Mutating a nanobody against a Sporosarcina helix-hairpin-helix protein

The target is a helix-hairpin-helix domain-containing protein from Sporosarcina. The site on it combines an acidic stretch of helix, a short strand and the loops nearby, and the binder is a nanobody (VHH). The structures and binding outcomes here are all predictions, with no measured affinities behind them.

Target sequence: MEPEKPSPVVVDVKGAVNFPGVYALTDENRLIDAIEAAGGYLPNADSRLLNHAMKLKDELVIYVPEVGEVLDGFPAETIGLEGESSSREDGTVNINTASEQELMTIPGIGPSKAAAIVQYREEHGPFPSEKDLTKVSGIGQKTFENLESFISVK

Starting nanobody: QVQLVESGGGLVQAGGSLRLSCGASGTIASILVMGWYRQASGKQRELVASILSNGQINYADSVKGRFTISRDNAKNTVYLQMNSLKPEDTAVYYCKALDTARGRRDRYWGQGTQVTVSS

The predicted pose of the binder on its target:
Amino acid sequence: MEPEKPSPVVVDVKGAVNFPGVYALTDENRLIDAIEAAGGYLPNADSRLLNHAMKLKDELVIYVPEVGEVLDGFPAETIGLEGESSSREDGTVNINTASEQELMTIPGIGPSKAAAIVQYREEHGPFPSEKDLTKVSGIGQKTFENLESFISVK
Amino acid sequence: QVQLVESGGGLVQAGGSLRLSCGASGTIASILVMGWYRQASGKQRELVASILSNGQINYADSVKGRFTISRDNAKNTVYLQMNSLKPEDTAVYYCKALDTARGRRDRYWGQGTQVTVSS
């Protein structure tokens, strides 16, 4: 049996960090480790859209935006928003209390759908049931059926 | 558990040199990043230099060419050689380590050592 060894990965950390650059890490490291290797966030960094727990993969680009920066045109993978986390209390995301970042961990929910969910609940109040999520622009019945097992209401 | 102890601080005239040491109570070979920070009176703590487990080094622009960070894994010690010191280098200097072994994210800080550069 070969000794268990982390595989090397190389990531590119850009944006509002102390030392932007390319860092050699391992696939056991997570996004927050790459941020720390780059010296940590600058004071104007907006870390809200970054999944600190995301495991690193080779050639990953991690972009740290500044507060107030518009992120149009950046793929979620490019800015480190890809979340495959299944760590939840009961394995579901509460659509009435979850942050935009938490909502994006739901399969099929990207930045624009997460923002639409938050905007809807701010304008209309908490979702009374899980299927009321279909009232959000961009979330139809078919989309809801694919994600209903990942969400909850309180 | 890792404890960090800084030493080597003191009073020095401008243009002089000091070498700071950060001794660790355990192995530093598996620590992802170690760094030196400083905090001048009334200012925010700033990163001065860092060294990763793979030997990759970063310096703040204000100290490039004057400061050198190094590590000695056999002695479990990280050094900061500070040359051509200026009064603006006066600060409390802190050692920091991030240990990610066994999936943990343990951050350790030393107590700090005062460096005073007189004009």

Numbering runs sequentially along each chain, with no antibody scheme. The target's helix presents D33, E36 and A37, its strand runs from V22 to L25, and its loops add F19, R30 and G39. In the starting model, the nanobody's CDR2 lies against the strand, CDR3 and part of CDR1 face the helix, and framework residue L47 rests on target F19 and G39. Each candidate is made from, and compared with, the working design, meaning the best one so far.

The first candidate carries L52F in CDR2, which is expected to hurt binding badly. The leucine sits against target Y23 and A37, and with phenylalanine there is no reliable model of the complex. Both side chains are hydrophobic, so the likely trouble is fitting a larger, rigid ring into that space.

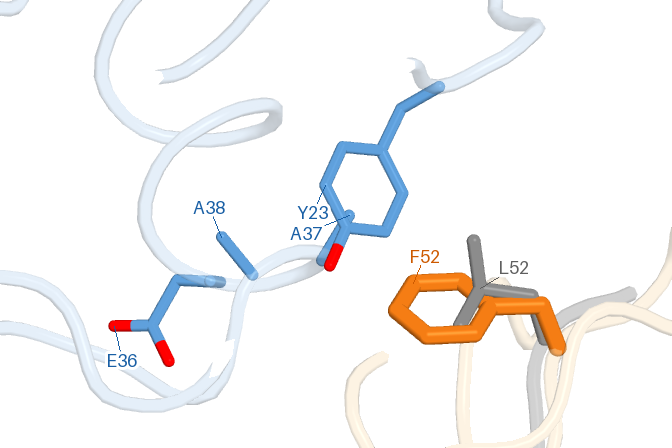
L52F laid onto the earlier design's pose near target Y23, E36, A37 and A38, with the old side chain gray, the new one orange and target residues blue. Dashes in these pictures mark polar contacts in a single prediction; only those that persist from model to model count as bonds in the text.

Pairing L32V in CDR1 with Q56Y in CDR2 is expected to hurt a great deal. Binder L32 touches target D33, while Q56 hydrogen-bonds to the backbone of target V22 and lies against Y23. The mutant cannot be placed with confidence. Valine has less reach, and tyrosine may be unable to copy the amide's backbone bond, but either could be responsible.

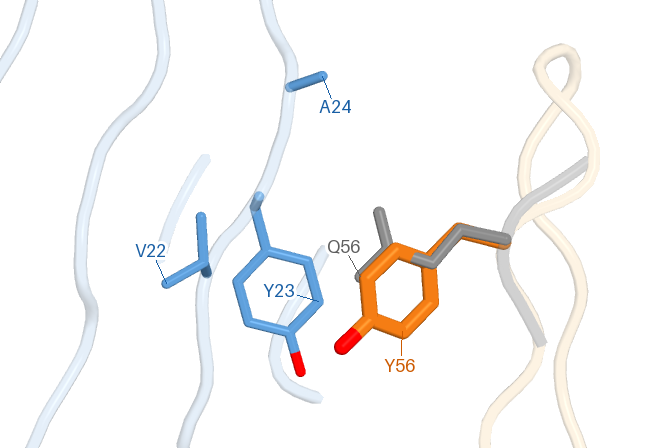
Q56Y laid onto the earlier design's pose, beside target V22, Y23 and A24.

V33F in CDR1 and T100L in CDR3 together are expected to hurt severely. Binder V33 only grazes target E36, and T100 rests against target D33. Both mutations put more hydrophobic bulk beside acidic groups that prefer water or polar partners, which may be why no dependable binding mode emerges.

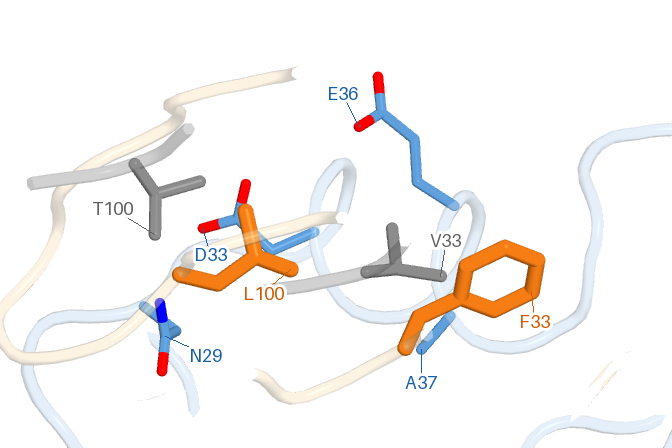
T100L and V33F with target N29, D33, E36 and A37.

Two CDR2 mutations, S50N and N58L, are expected to hurt substantially. Binder S50 makes only marginal contact with target F19, whereas N58 lies on that ring and hydrogen-bonds to target Y23. Leucine cannot make that bond, a plausible reason for the mutant's uncertain placement, though the larger side chain at 50 may contribute.

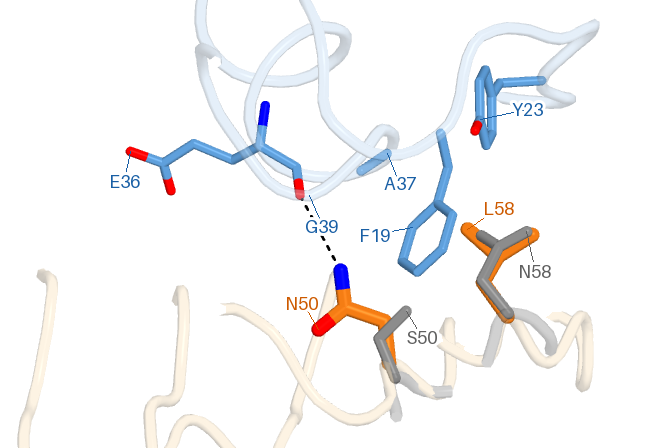
N58L and S50N with target F19, Y23, E36, A37 and G39.

In CDR3, T100L plus R105N is expected to hurt heavily. Both original residues meet target D33, the threonine by simple contact and the arginine through a salt bridge. The arginine also sits near the like charge of target R30, but any relief from removing that repulsion appears to be outweighed, since the candidate has no convincing pose.

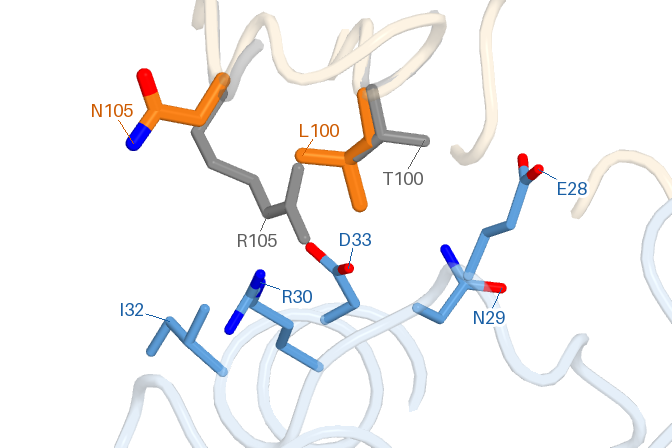
R105N and T100L laid onto the earlier design's pose, near target E28, N29, R30, I32 and D33.

V33T in CDR1 with R107Y in CDR3 is expected to make little difference. Threonine is about the size of valine and only brushes target E36 and A37. At binder position 107, a salt bridge to target E36 gives way to a hydrogen bond and packing against the same glutamate, which looks like an even trade. Neither mutation is kept, so the starting nanobody remains the working design.

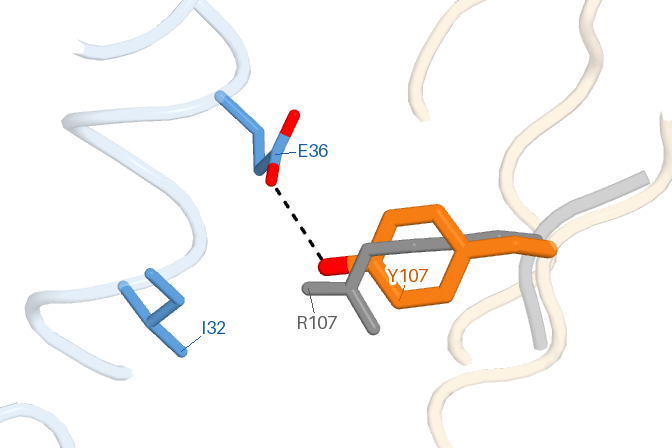
R107Y with target I32 and E36.

S30N in CDR1 with R102G in CDR3 is expected to help. Neither position has a steady contact with the target before or after, and the one addition is elsewhere, between binder L47 and target N18. The contacts do not really explain the gain. Glycine might let CDR3 bend more comfortably, but that is a guess, and the two mutations are not tested separately. Both enter the working design.

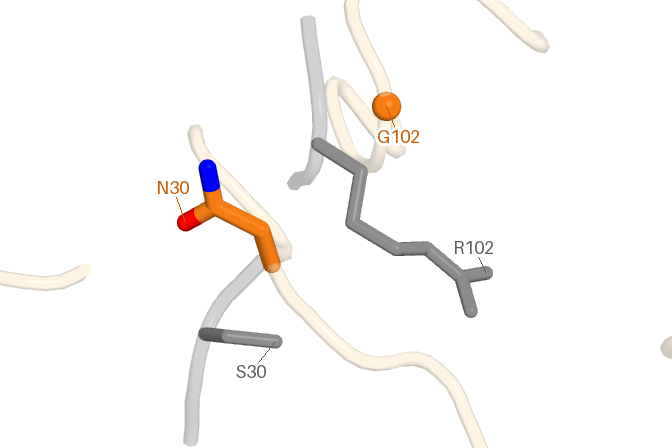
R102G and S30N, with no target residue close enough to be drawn.

On that background, N54L in CDR2 is expected to hurt. The asparagine hydrogen-bonds to the backbone of target A24, and leucine merely leans on that residue. Binder Q56 picks up a bond to the A24 backbone, apparently without making up the loss, and binder L47 loses its contact with target N18.

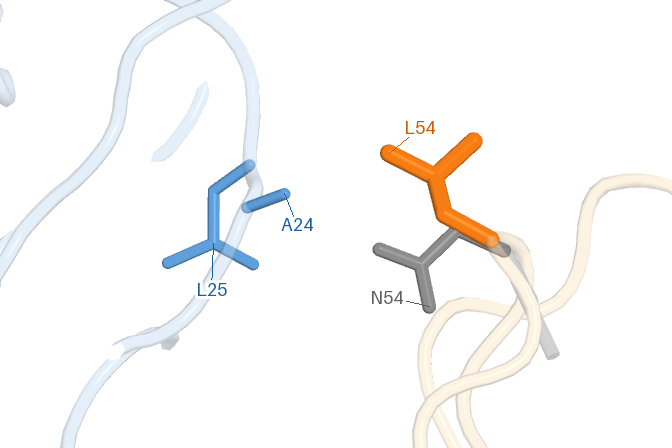
N54L with target A24 and L25.

N54D, at the same position, is expected to hurt sharply, and it leaves no trustworthy pose. Aspartate has nearly the shape of asparagine, but it is negatively charged and its side chain cannot donate a hydrogen bond. The bond to the backbone of target A24 may need a donor, and a charge could be costly to bury there.

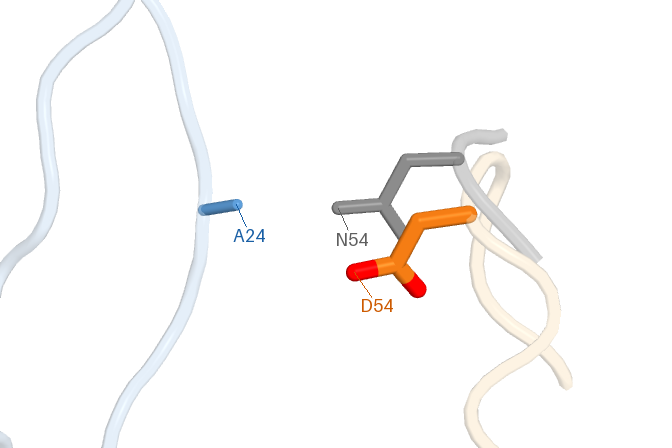
N54D with target A24.

With N54M, the change is expected to hurt. Methionine behaves as leucine does: it touches target A24 without the hydrogen bond, binder Q56 bonds to that backbone instead, and binder L47 lets go of target N18. Taken together, the three substitutions suggest that this spot prefers a neutral amide, accepts a hydrophobic group at a cost and tolerates an acid poorly. N54 stays.

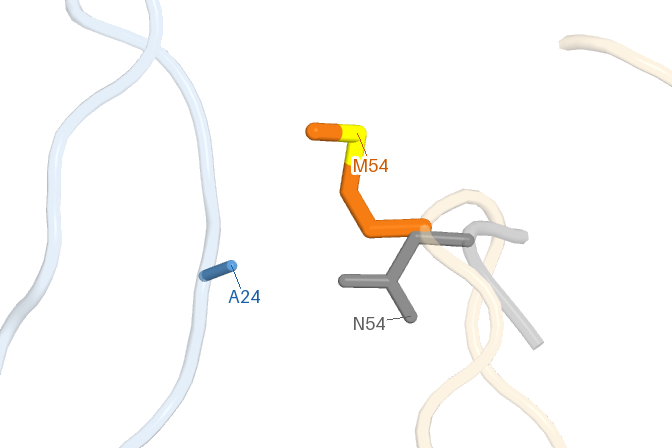
N54M with target A24.

R105N by itself is expected to hurt greatly. In the working design, this CDR3 arginine lies against target D33 and forms a salt bridge with it, and without it the nanobody has no well-defined placement. This candidate isolates the mutation, and suggests that pairing with D33 is worth much more than avoiding target R30.

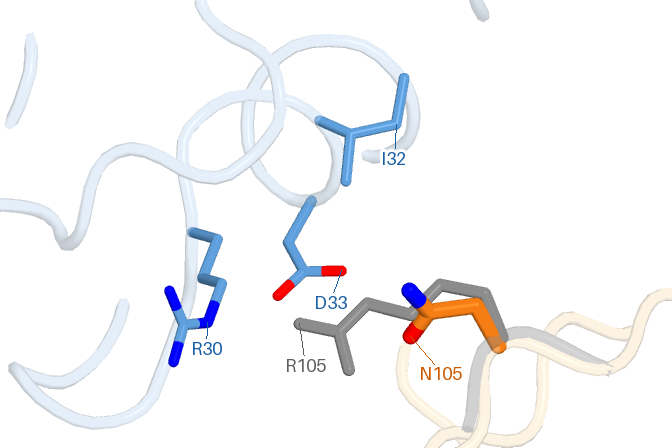
R105N laid onto the earlier design's pose, near target R30, I32 and D33.

Combining A29V in CDR1 with R105N is expected to hurt badly. Binder A29 has no consistent contact with the target, and the complex is again uncertain. Losing the arginine's bridge to target D33 would be enough to account for this, and valine provides no evident rescue.

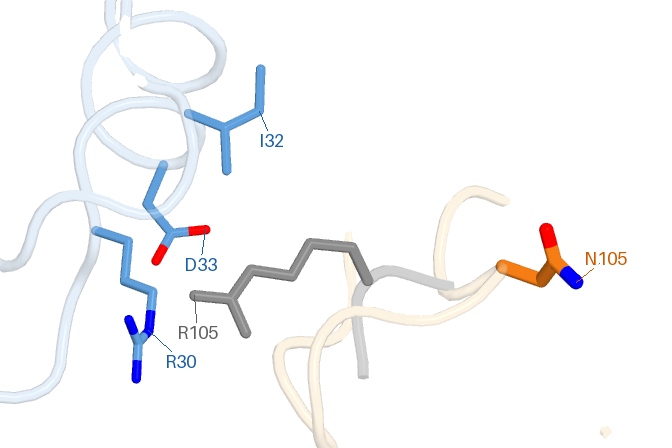
R105N from the A29V pairing, laid onto the earlier design's pose near target R30, I32 and D33.

L32H in CDR1 alongside R105N is expected to hurt by a wide margin. This alters two binder residues that touch target D33, and no credible pose results. Because R105N is so damaging alone, the candidate says little about histidine at 32.

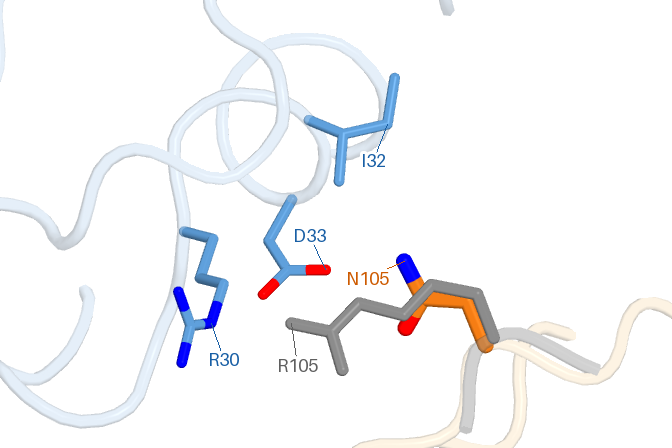
R105N from the L32H pairing, laid onto the earlier design's pose near target R30, I32 and D33.

V33E in CDR1 and L52G in CDR2 are jointly expected to hurt severely. The first puts a negative charge next to target E36, and the second removes the side chain that covers target A37. Repulsion and a gap in the packing are both reasonable explanations for the lack of a reliable model, and their effects cannot be separated.

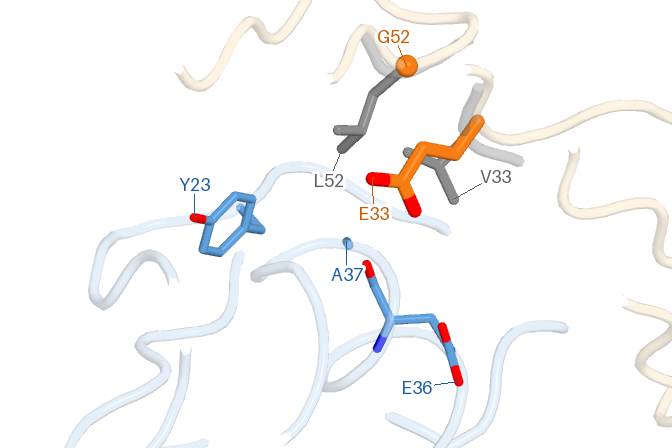
V33E and L52G laid onto the earlier design's pose, near target Y23, E36 and A37.

K96R, at the base of CDR3, is expected to leave binding about the same. Lysine and arginine each form a salt bridge with target E36, so the charge seems to matter more than the shape of the group carrying it. The working design keeps its lysine.

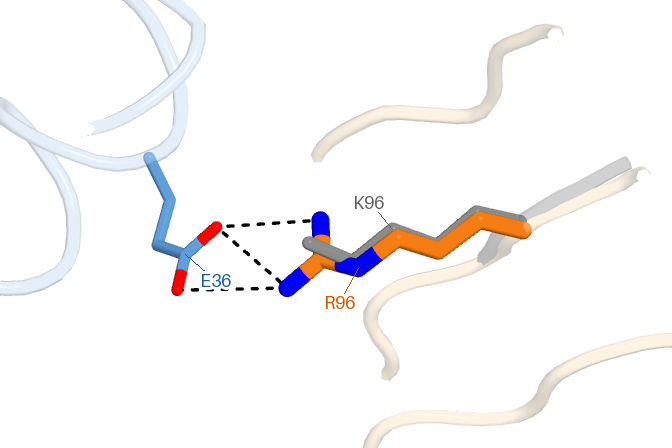
K96R with target E36.

The neighboring CDR3 mutations R105S and D106K are expected to hurt a great deal. Serine cannot replace the salt bridge to target D33, and binder D106 has no regular target contact to begin with. The pose becomes uncertain, suggesting that a positive charge one position along is no substitute for the arginine, although the lysine could also do harm of its own.

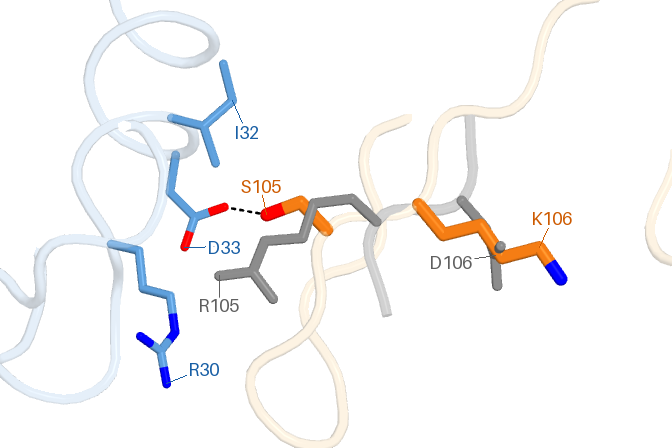
R105S and D106K with target R30, I32 and D33.

S50H in CDR2 is expected to help. Where serine hardly reaches target F19, histidine lies against target A37 and hydrogen-bonds to its backbone. Backbone carbonyls near the end of a helix often have spare bonding capacity, and histidine seems to have the length and polarity to use it. Binder L47 loses target N18 here too, so that contact appears dispensable. S50H joins the working design.

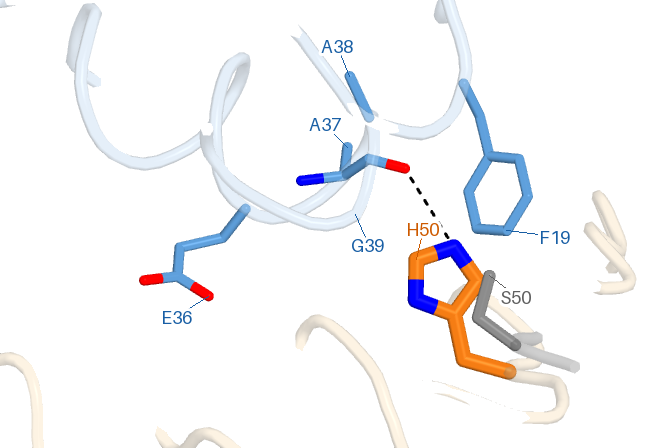
S50H with target F19, E36, A37, A38 and G39.

L52I in CDR2 together with L98Y in CDR3 is expected to help. Isoleucine keeps the leucine's contacts with target Y23 and A37. Tyrosine at 98 retains the contact with target E36 and adds both packing and a hydrogen bond to target D33, while binder V33 settles more closely against E36. The new contacts make tyrosine the tempting explanation, but neither mutation is tested alone. Both are carried forward.

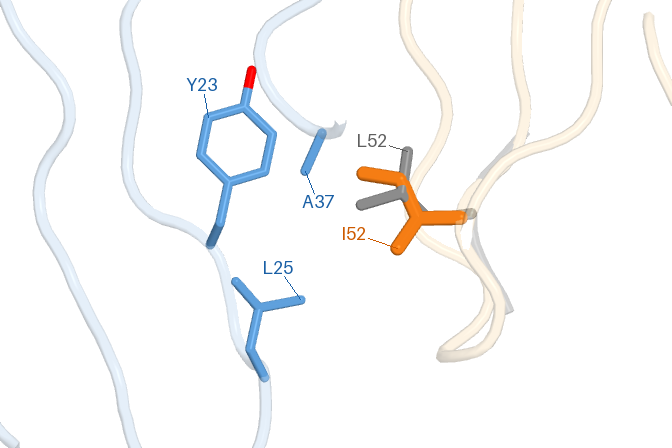
L52I with target Y23, L25 and A37.

The best design overall therefore carries S30N, S50H, L52I, L98Y and R102G. It is predicted to bind far better than the starting nanobody, and its interface is modelled with confidence.

Final nanobody: QVQLVESGGGLVQAGGSLRLSCGASGTIANILVMGWYRQASGKQRELVAHIISNGQINYADSVKGRFTISRDNAKNTVYLQMNSLKPEDTAVYYCKAYDTAGGRRDRYWGQGTQVTVSS

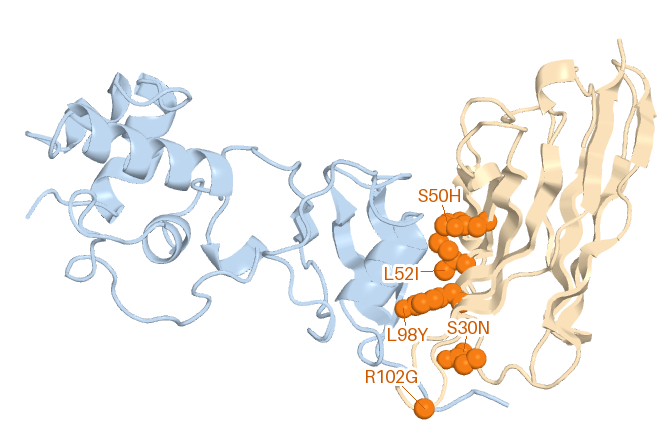
The whole final complex, with the target pale blue, the binder pale orange and the side chains that differ from the start shown as orange spheres.

Against the target's acidic helix, the predictions favor positive charges and hydrogen-bond donors with enough reach. Binder R105 pairs with target D33, and every candidate that replaces it fares much worse. Target E36 takes lysine or arginine at binder position 96, along with R107, where tyrosine appears tolerable in the one pairing tried. Binder Y98 spans both acids, with L32 and V33 packing alongside.

Along the target's strand and the end of its helix, the predictions favor neutral polar side chains around a compact hydrophobic one. Binder N54 and Q56 bond to the strand's backbone, H50 and N58 bond to the backbone of target A37, and N58 also bonds to target Y23. Leucine or isoleucine suits binder position 52, and framework L47 covers target F19 and G39. The clearest things to avoid are phenylalanine at 52, an acidic or hydrophobic residue at 54, and loss of the arginine at 105. Bulk or negative charge at binder position 33 and leucine at 58 or 100 also look risky, though that evidence comes only from paired mutations.